The target, a bacterial glutamyl-tRNA amidotransferase or one domain of it: MLQEKLSENFKEALKAGDTSKVETLRLLIASIKNKEIEKRGKGQESILSDDEVLELLMKESKKRKESFDIYAQNNRPELAEKEKIEIEIISKYLPEQISEQEVEKLVENAISKTNASTVKDMGKVMGEVMKDAKGKADSKLISDIIKKKLGI

The starting design, a 66-residue minibinder: SRKYSKEELEEMMDEILDEIVEGDIFMDRIYRLLIELGAAIRNGSPEGLAEAQRLVAELRRLIAQQ

Predicted complex (target, then binder):
Amino acid sequence: MLQEKLSENFKEALKAGDTSKVETLRLLIASIKNKEIEKRGKGQESILSDDEVLELLMKESKKRKESFDIYAQNNRPELAEKEKIEIEIISKYLPEQISEQEVEKLVENAISKTNASTVKDMGKVMGEVMKDAKGKADSKLISDIIKKKLGI
Amino acid sequence: SRKYSKEELEEMMDEILDEIVEGDIFMDRIYRLLIELGAAIRNGSPEGLAEAQRLVAELRRLIAQQ
């Protein structure tokens, strides 16, 4: 279970004194716990699946990539480096990322399989792509490619 | 007030970590004390281990209040 792996690695990082890893994993574990609290407050199953954990990790990685871009654009290299280190730590819990070309292939196959043709079909195409691409590519990249292929 | 070895304190830290994770105890103060506990154990000096022992007692008290 991905959540158990995060907890085990947090304990190991703490014992090793790997301060950056401790702080990053602490924030990821806290994000998971906050999501569990939110789900419990809605009467939902509070234990997160591996897919739900992957979604949180991708979201946390995306936030840091956006901050990195801002700091790099504003000539703040020390802050950009901090974001980069955290992105690298998070990346170890994500599956190997796929290229834009691979995403395009998955999108083409999903459009064919769902017989998609209009914007109303976006959800079906995205759902089909995510069977193979979950945690492997940025959701915005995928949606942009779907829109491009559908002529939106 | 028994003095605990480094190995005993490491085992106590593992037990505390398991309890925090399994008990859904979400609290910044607990995580900060865990960071301090890890550092004190790594220090390993008589002073470091005495601090680790104090931190274990404090963490256990906070957990019991949940």
């Amino acid at each position: 279970m991905l959540q158990e792996k995060l907890s085990e690695n947090f304990k190991e990082a703490l014992k090793a004194g790997d301060t950056s890893k401790v702080e990053t994993l602490r924030l990821l574990i806290a994000s998971i716990k906050n999501k569990e609290i939110e789900k419990r407050g809605k009467g939902q199953e509070s234990i997160l699946s591996d897919d739900e954990v992957l979604e949180l990790l991708m979201k946390e990685s995306k936030k840091r990539k956006e901050s990195f871009d801002i700091y790099a654009q504003n000539n703040r290299p020390e802050l950009a480096e901090k974001e980069k280190i955290e992105i690298e730590i998070i990346s170890k819990y994500l599956p190997e990322q796929i290229s834009e070309q691979e995403v395009e292939k998955l999108v083409e196959n999903a459009i064919s399989k769902t017989n998609a043709s209009t914007v109303k079909d976006m959800g079906k195409v995205m759902g089909e792509v995510m069977k193979d691409a979950k945690g492997k590519a940025d959701s915005k990249l995928i949606s942009d490619i779907i829109k491009k292929k559908l002529g939106i | 007030s028994r003095k605990y070895s480094k190995e005993e304190l490491e085992e106590m830290m593992d037990e505390i970590l398991d309890e925090i994770v399994e008990g859904d105890i979400f609290m910044d103060r607990i995580y900060r004390l865990l960071i301090e506990l890890g550092a004190a154990i790594r220090n390993g000096s008589p002073e470091g281990l005495a601090e680790a022992q104090r931190l274990v007692a404090e963490l256990r008290r906070l957990i019991a209040q949940q």

The site is mostly helical. Target Phe10 and Leu14 offer a hydrophobic patch, bordered by positively charged Lys11, Lys15, Arg26 and Lys33, and the binder meets it with two helices joined by a loop. Each variant is built on the template, the best design so far, which at first is the starting design. All structures and binding outcomes here are computer predictions, not measurements.

## Variant 1: positions 14 and 26

Glutamine in place of both Asp14 and Phe26 in the binder is expected to lower affinity sharply. Binder Asp14, on the first helix, forms a salt bridge with target Lys15, while the loop's Phe26 has no steady partner. The variant has no reliable bound pose. Losing the charge pair is a plausible cause, but the loop swap may also contribute.

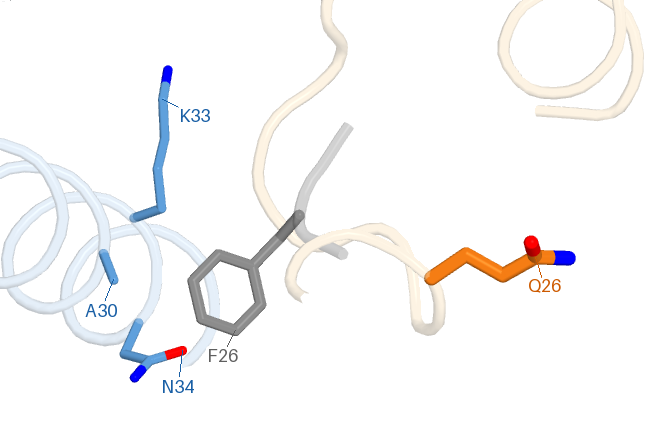
Glutamine (orange) in place of binder Phe26 (gray), overlaid on the template's pose near target Ala30, Lys33 and Asn34 (blue). Here and below, any dashes link polar atoms that lie close in one sampled model; only those that persist from model to model count as bonds in the text.

## Variant 2: positions 35 and 42

In simulations, the variant with lysine in place of Ile35 and phenylalanine in place of Arg42 binds far less favorably than the template. Both sit on the binder's second helix. Ile35 grazes target Leu14, while Arg42 hydrogen-bonds to that residue's backbone and lies against target Lys15 and Ala16. Phenylalanine's side chain cannot make that bond, though the two swaps' effects cannot be separated.

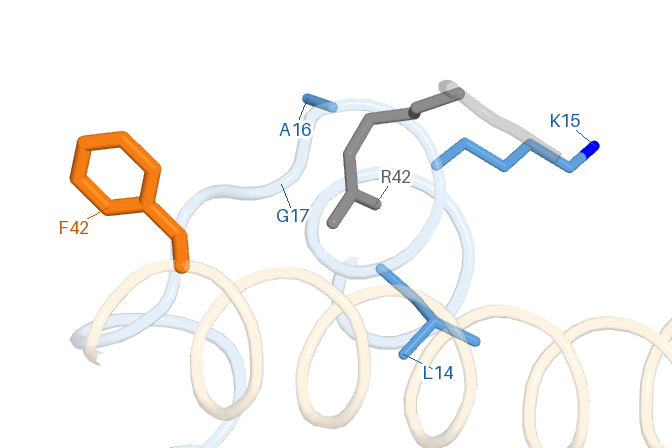
Phenylalanine in place of binder Arg42, overlaid on the template's pose near target Leu14, Lys15 and Ala16.

## Variant 3: positions 13 and 24

Given phenylalanine in place of Met13 and methionine in place of Asp24, predicted binding drops steeply. Binder Met13 rests on target Leu14 and Lys15, and the loop's Asp24 only brushes target Lys33. A rigid ring may fit poorly where flexible methionine lies, but no dependable complex emerges to show which swap matters.

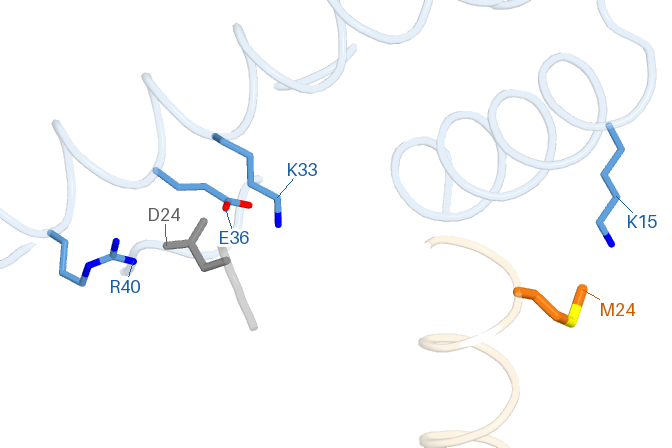
Methionine in place of binder Asp24, overlaid on the template's pose near target Lys33, Glu36 and Arg40.

## Variant 4: positions 28 and 42

Tyrosine in place of Asp28, with valine in place of Arg42, is expected to lower affinity. The pair removes two polar links from the binder's second helix: Asp28's salt bridge to target Arg26 and Arg42's hydrogen bond to the target backbone. Either loss could account for the decline, and the new pose is uncertain.

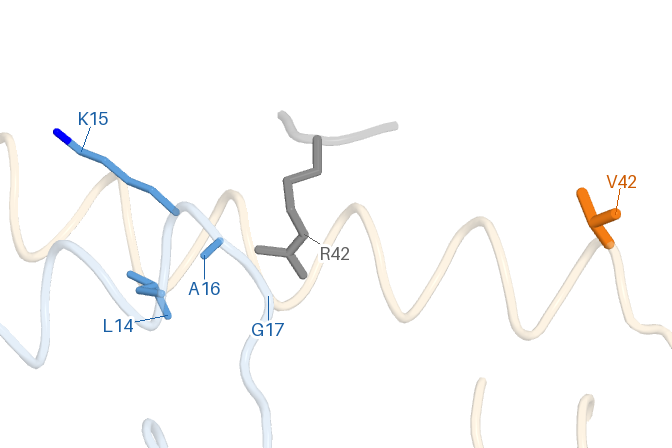
Valine in place of binder Arg42, overlaid on the template's pose near target Leu14, Lys15 and Ala16.

## Variant 5: position 17

The variant with glutamine in place of Leu17 binds much less favorably than the template in simulations. Binder Leu17 reaches from the first helix to target Phe10, Lys11 and Leu14, at the heart of the patch. Burying a polar amide there probably costs hydrogen bonds to water that the greasy surface cannot repay.

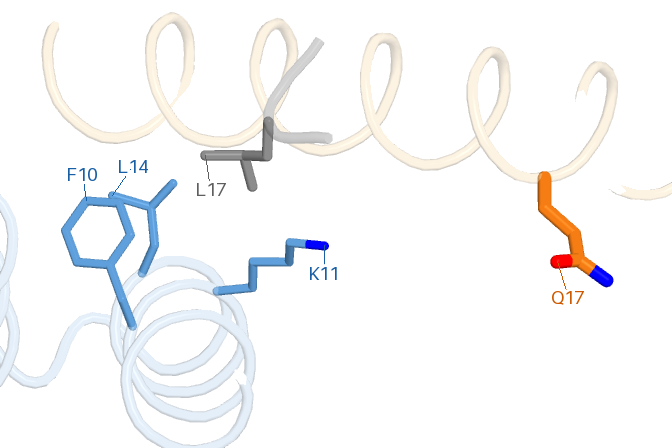
Glutamine in place of binder Leu17, overlaid on the template's pose near target Phe10, Lys11 and Leu14.

## Variant 6: position 42

With glutamate in place of Arg42, modelled binding falls a long way. Binder Arg42 meets the target where a helix ends, around Leu14 to Ala16. Such helix ends expose carbonyl oxygens, which suit a positive hydrogen-bond donor. A carboxylate cannot donate to them and may be repelled, despite target Lys15 nearby.

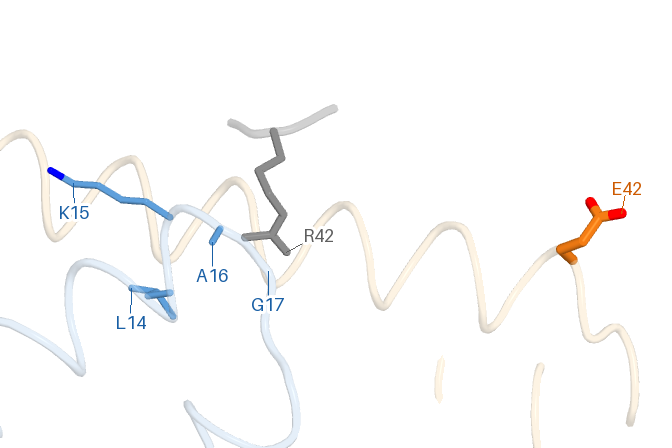
Glutamate in place of binder Arg42, overlaid on the template's pose near target Leu14, Lys15 and Ala16.

## Variant 7: position 42

Glycine in place of Arg42 is expected to lower affinity greatly. It leaves no side chain to bond with the backbone of target Leu14 or cover Lys15 and Ala16, and it may loosen the binder's helix. Since no negative charge is introduced, the loss of arginine itself appears costly.

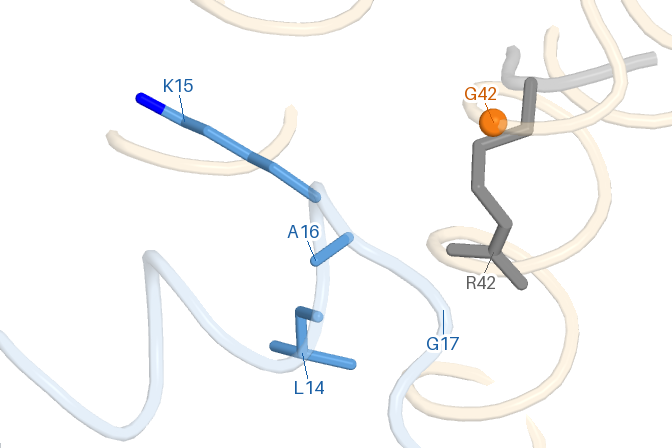
Glycine in place of binder Arg42, with target Leu14, Lys15, Ala16 and Gly17.

## Variant 8: position 24

In the simulated complex, the variant with glutamate in place of Asp24 binds far less favorably than the template. This binder loop residue makes only glancing contact with target Lys33, and the swap keeps its charge while adding a methylene. The contacts do not explain so large an effect.

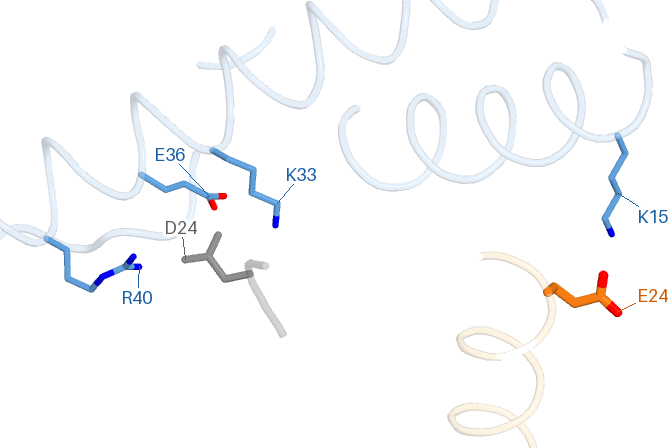
Glutamate in place of binder Asp24, overlaid on the template's pose near target Lys33, Glu36 and Arg40.

## Variant 9: position 42

Predicted binding, given glutamine in place of Arg42, drops, though less than with glutamate or glycine. Glutamine could donate a hydrogen bond to the backbone of target Leu14, but it lacks arginine's reach and charge. It may be a partial substitute, although the pose is too uncertain to confirm this.

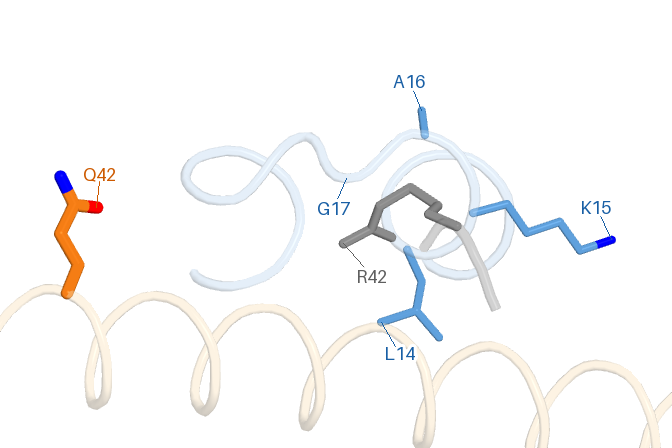
Glutamine in place of binder Arg42, overlaid on the template's pose near target Leu14, Lys15 and Ala16.

## Variant 10: position 34

Alanine in place of Leu34 is expected to raise affinity greatly. On the binder's second helix, leucine presses against target Leu14, whereas alanine scarcely reaches it. The gains appear on the first helix, where binder Leu17 picks up target Lys15 and binder Val21 picks up target Lys11. The larger side chain probably keeps the surfaces from seating well, so trimming one contact permits others. This variant becomes the template.

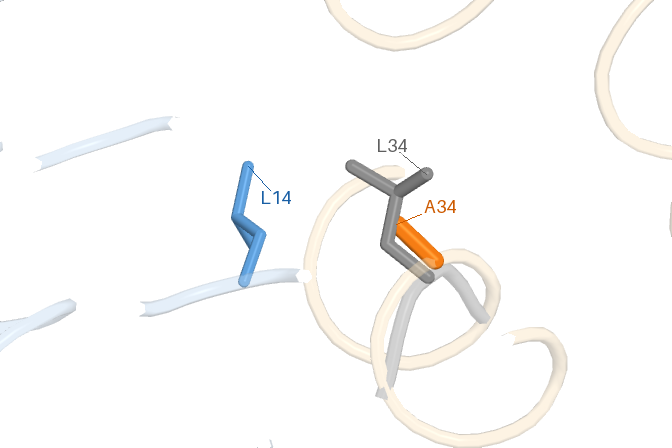
Alanine in place of binder Leu34 beside target Leu14, with the old binder overlaid on the new pose.

## Variant 11: positions 31 and 35

In simulations, the variant with valine in place of Tyr31 and phenylalanine in place of Ile35 binds about as favorably as the template. Binder position 31 keeps target Arg26 but loses Phe10, while position 35 adds target Gly17 to its contact with Leu14. Binder Phe26 gains contact with target Phe10 and a backbone hydrogen bond to target Arg26, and binder Ala34 settles against target Leu14. Gains and losses may cancel, and neither swap is kept.

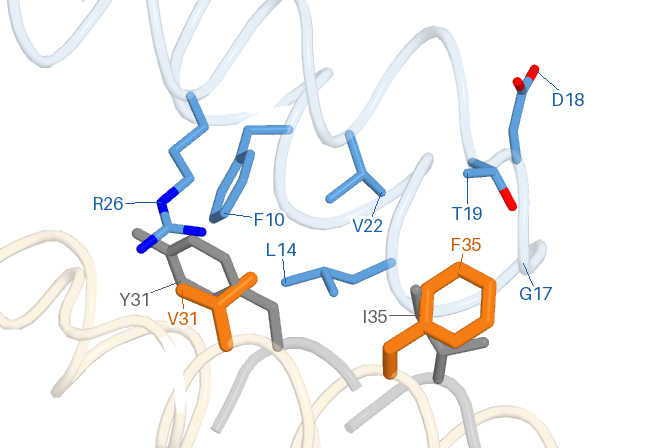
Valine in place of binder Tyr31 and phenylalanine in place of Ile35, with target Phe10, Leu14, Gly17 and Arg26.

## Variant 12: position 24

Given glutamate in place of Asp24, now alongside Ala34, computed binding drops sharply. In this template, binder Asp24 lies against target Lys33 and forms a salt bridge with it. Glutamate is costly whether or not the template has that bridge, which suggests a problem of loop geometry that matching the charge does not solve.

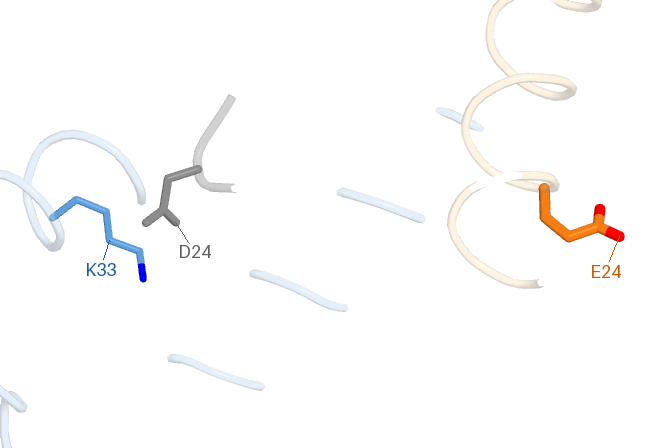
Glutamate in place of binder Asp24, overlaid on the template's pose near target Lys33.

## Variant 13: position 24

Asparagine in place of Asp24 is expected to lower affinity severely. The amide keeps roughly the size of aspartate but cannot form the salt bridge to target Lys33, and no clear pose results. A side chain of this size may need that attraction to offset the cost of fitting into the binder's loop.

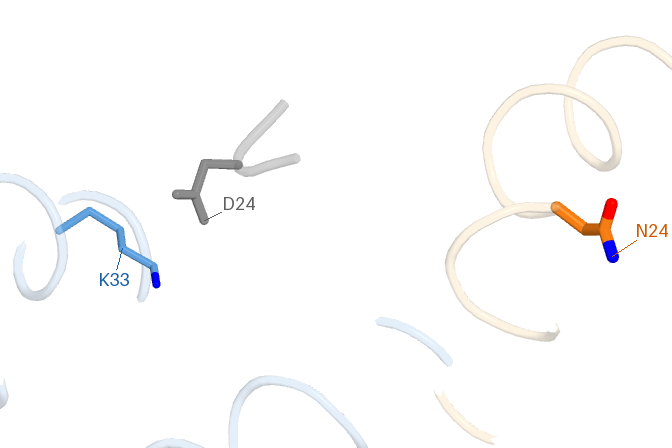
Asparagine in place of binder Asp24, overlaid on the template's pose near target Lys33.

## Variant 14: positions 21 and 24

The variant with isoleucine in place of Val21 and glutamate in place of Asp24 binds far less favorably than the template in simulations. Binder Val21 nestles against target Phe10 and Lys11, where extra bulk might crowd the fit. Glutamate alone already causes a large decline, however, so this says little about isoleucine.

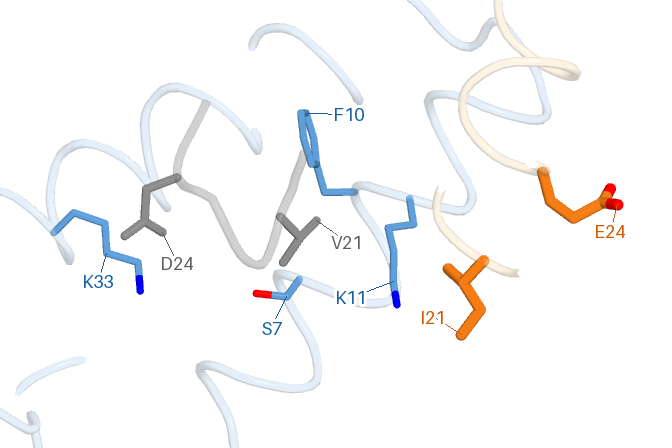
Isoleucine in place of binder Val21 and glutamate in place of Asp24, overlaid on the template's pose near target Ser7, Phe10, Lys11 and Lys33.

## Variant 15: positions 17 and 35

With tyrosine in place of Leu17 and histidine in place of Ile35, predicted binding falls steeply. Both original binder residues touch target Leu14, and Leu17 also lies along target Lys11 and Lys15. Rings bearing polar groups may suit this surface less well than aliphatic chains, though neither swap is tested alone.

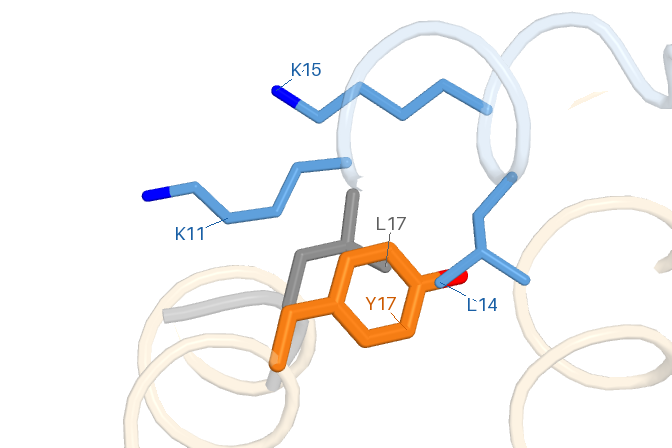
Tyrosine in place of binder Leu17, with target Lys11, Leu14 and Lys15.

## Variant 16: positions 24 and 31

Glycine in place of Asp24, with leucine in place of Tyr31, is expected to raise affinity. Glycine gives up the salt bridge to target Lys33, while leucine keeps tyrosine's contacts with target Phe10 and Arg26 and adds Leu14. Backbone hydrogen bonds appear from binder Val21 to target Lys33 and from binder Phe26 to target Arg26, and the Phe26 side chain meets target Phe10.

Glycine may let the loop adopt a shape that makes the bridge dispensable, and leucine may fit the patch better, but the credit belongs to the pair. Both join Ala34 in the template.

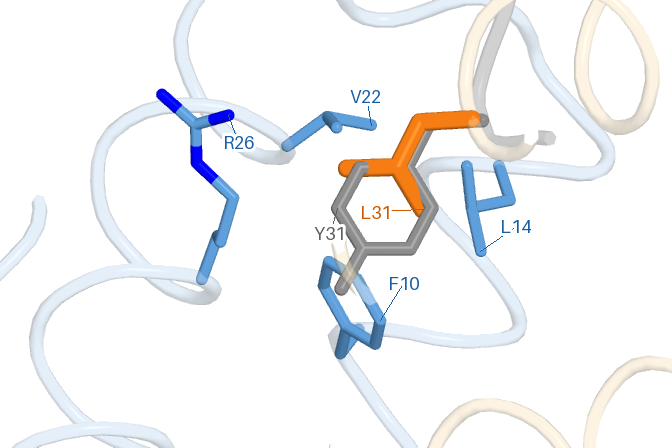
Leucine in place of binder Tyr31, with target Phe10, Leu14, Val22 and Arg26.

## Variant 17: positions 24 and 39

In simulations, the variant with glutamine in place of both Gly24 and Ala39 binds much less favorably than the template. Where glycine skims target Lys33, binder Gln24 leans on target Arg26. Binder Val21 loses its backbone bond to target Lys33, and binder Phe26 leaves target Ala30. Position 39 has no steady target contact before or after, so a rearranged loop is the likelier, though unproven, cause.

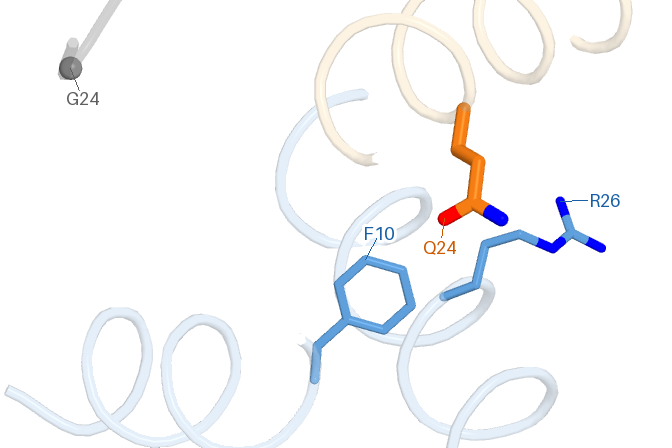
Glutamine in place of binder Gly24 near target Phe10 and Arg26, with the old binder overlaid on the new pose.

## Variant 18: positions 22 and 35

Modelled binding, given serine in place of Glu22 and methionine in place of Ile35, stays about level. Binder position 22 loses its backbone hydrogen bond to target Lys33. Methionine retains target Leu14 and Gly17 and extends to Thr19 and Val22. The wider contact may offset the lost bond, and the template is unchanged.

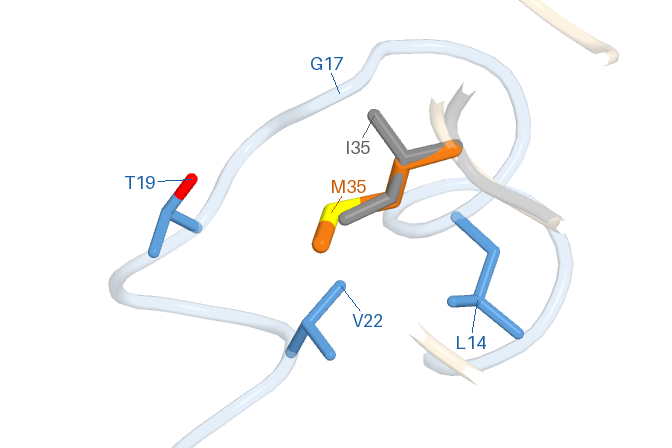
Methionine in place of binder Ile35, with target Leu14, Gly17, Thr19 and Val22.

## Variant 19: positions 18 and 26

Alanine in place of Asp18, with tyrosine in place of Phe26, is expected to lower affinity. Alanine forfeits the first helix's salt bridge to target Lys11. Tyrosine still touches target Phe10, Arg26 and Ile29 but loses Ala30 and the backbone bond to Arg26, and binder Val21's bond to target Lys33 also goes. Both the missing charge and a shifted loop could contribute.

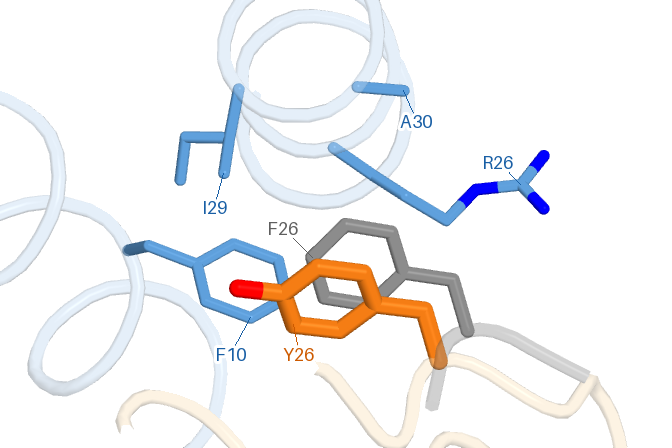
Tyrosine in place of binder Phe26, with target Phe10, Arg26, Ile29 and Ala30.

## What the predictions favor

The best design overall has glycine in place of Asp24, leucine in place of Tyr31 and alanine in place of Leu34. It is predicted to bind far better than the start, with a confidently modelled interface.

Its sequence: SRKYSKEELEEMMDEILDEIVEGGIFMDRILRLAIELGAAIRNGSPEGLAEAQRLVAELRRLIAQQ

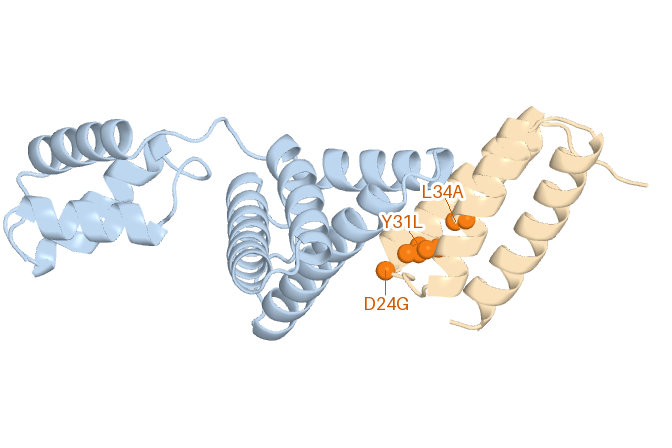
The whole final complex, with the target pale blue, the binder pale orange and the side chains that differ from the start as orange spheres.

The predictions favor a close hydrophobic fit around target Phe10 and Leu14, supplied by binder Leu17, Val21, Phe26, Leu31 and Ile35, with a small residue at 34. Position 17 does best as leucine, and glutamine there is costly. Position 35 accepts phenylalanine or methionine in paired swaps, whereas pairs containing lysine or histidine fare badly.

Around that core, the favored design pairs binder Asp14, Asp18 and Asp28 with target Lys15, Lys11 and Arg26 respectively, though none of these bridges is tested alone. The evidence is firmer for binder Arg42, a long, positive donor that bonds to the target backbone, at Lys15 in the final complex. Every variant replacing it is predicted to bind less well.

In the binder's loop, the predictions favor glycine at 24, together with Leu31, in an arrangement that allows backbone hydrogen bonds to target Arg26 and Lys33. They argue against glutamate or asparagine at 24, and probably other long side chains there, and against the bulk of leucine at 34, even though it touches the target more.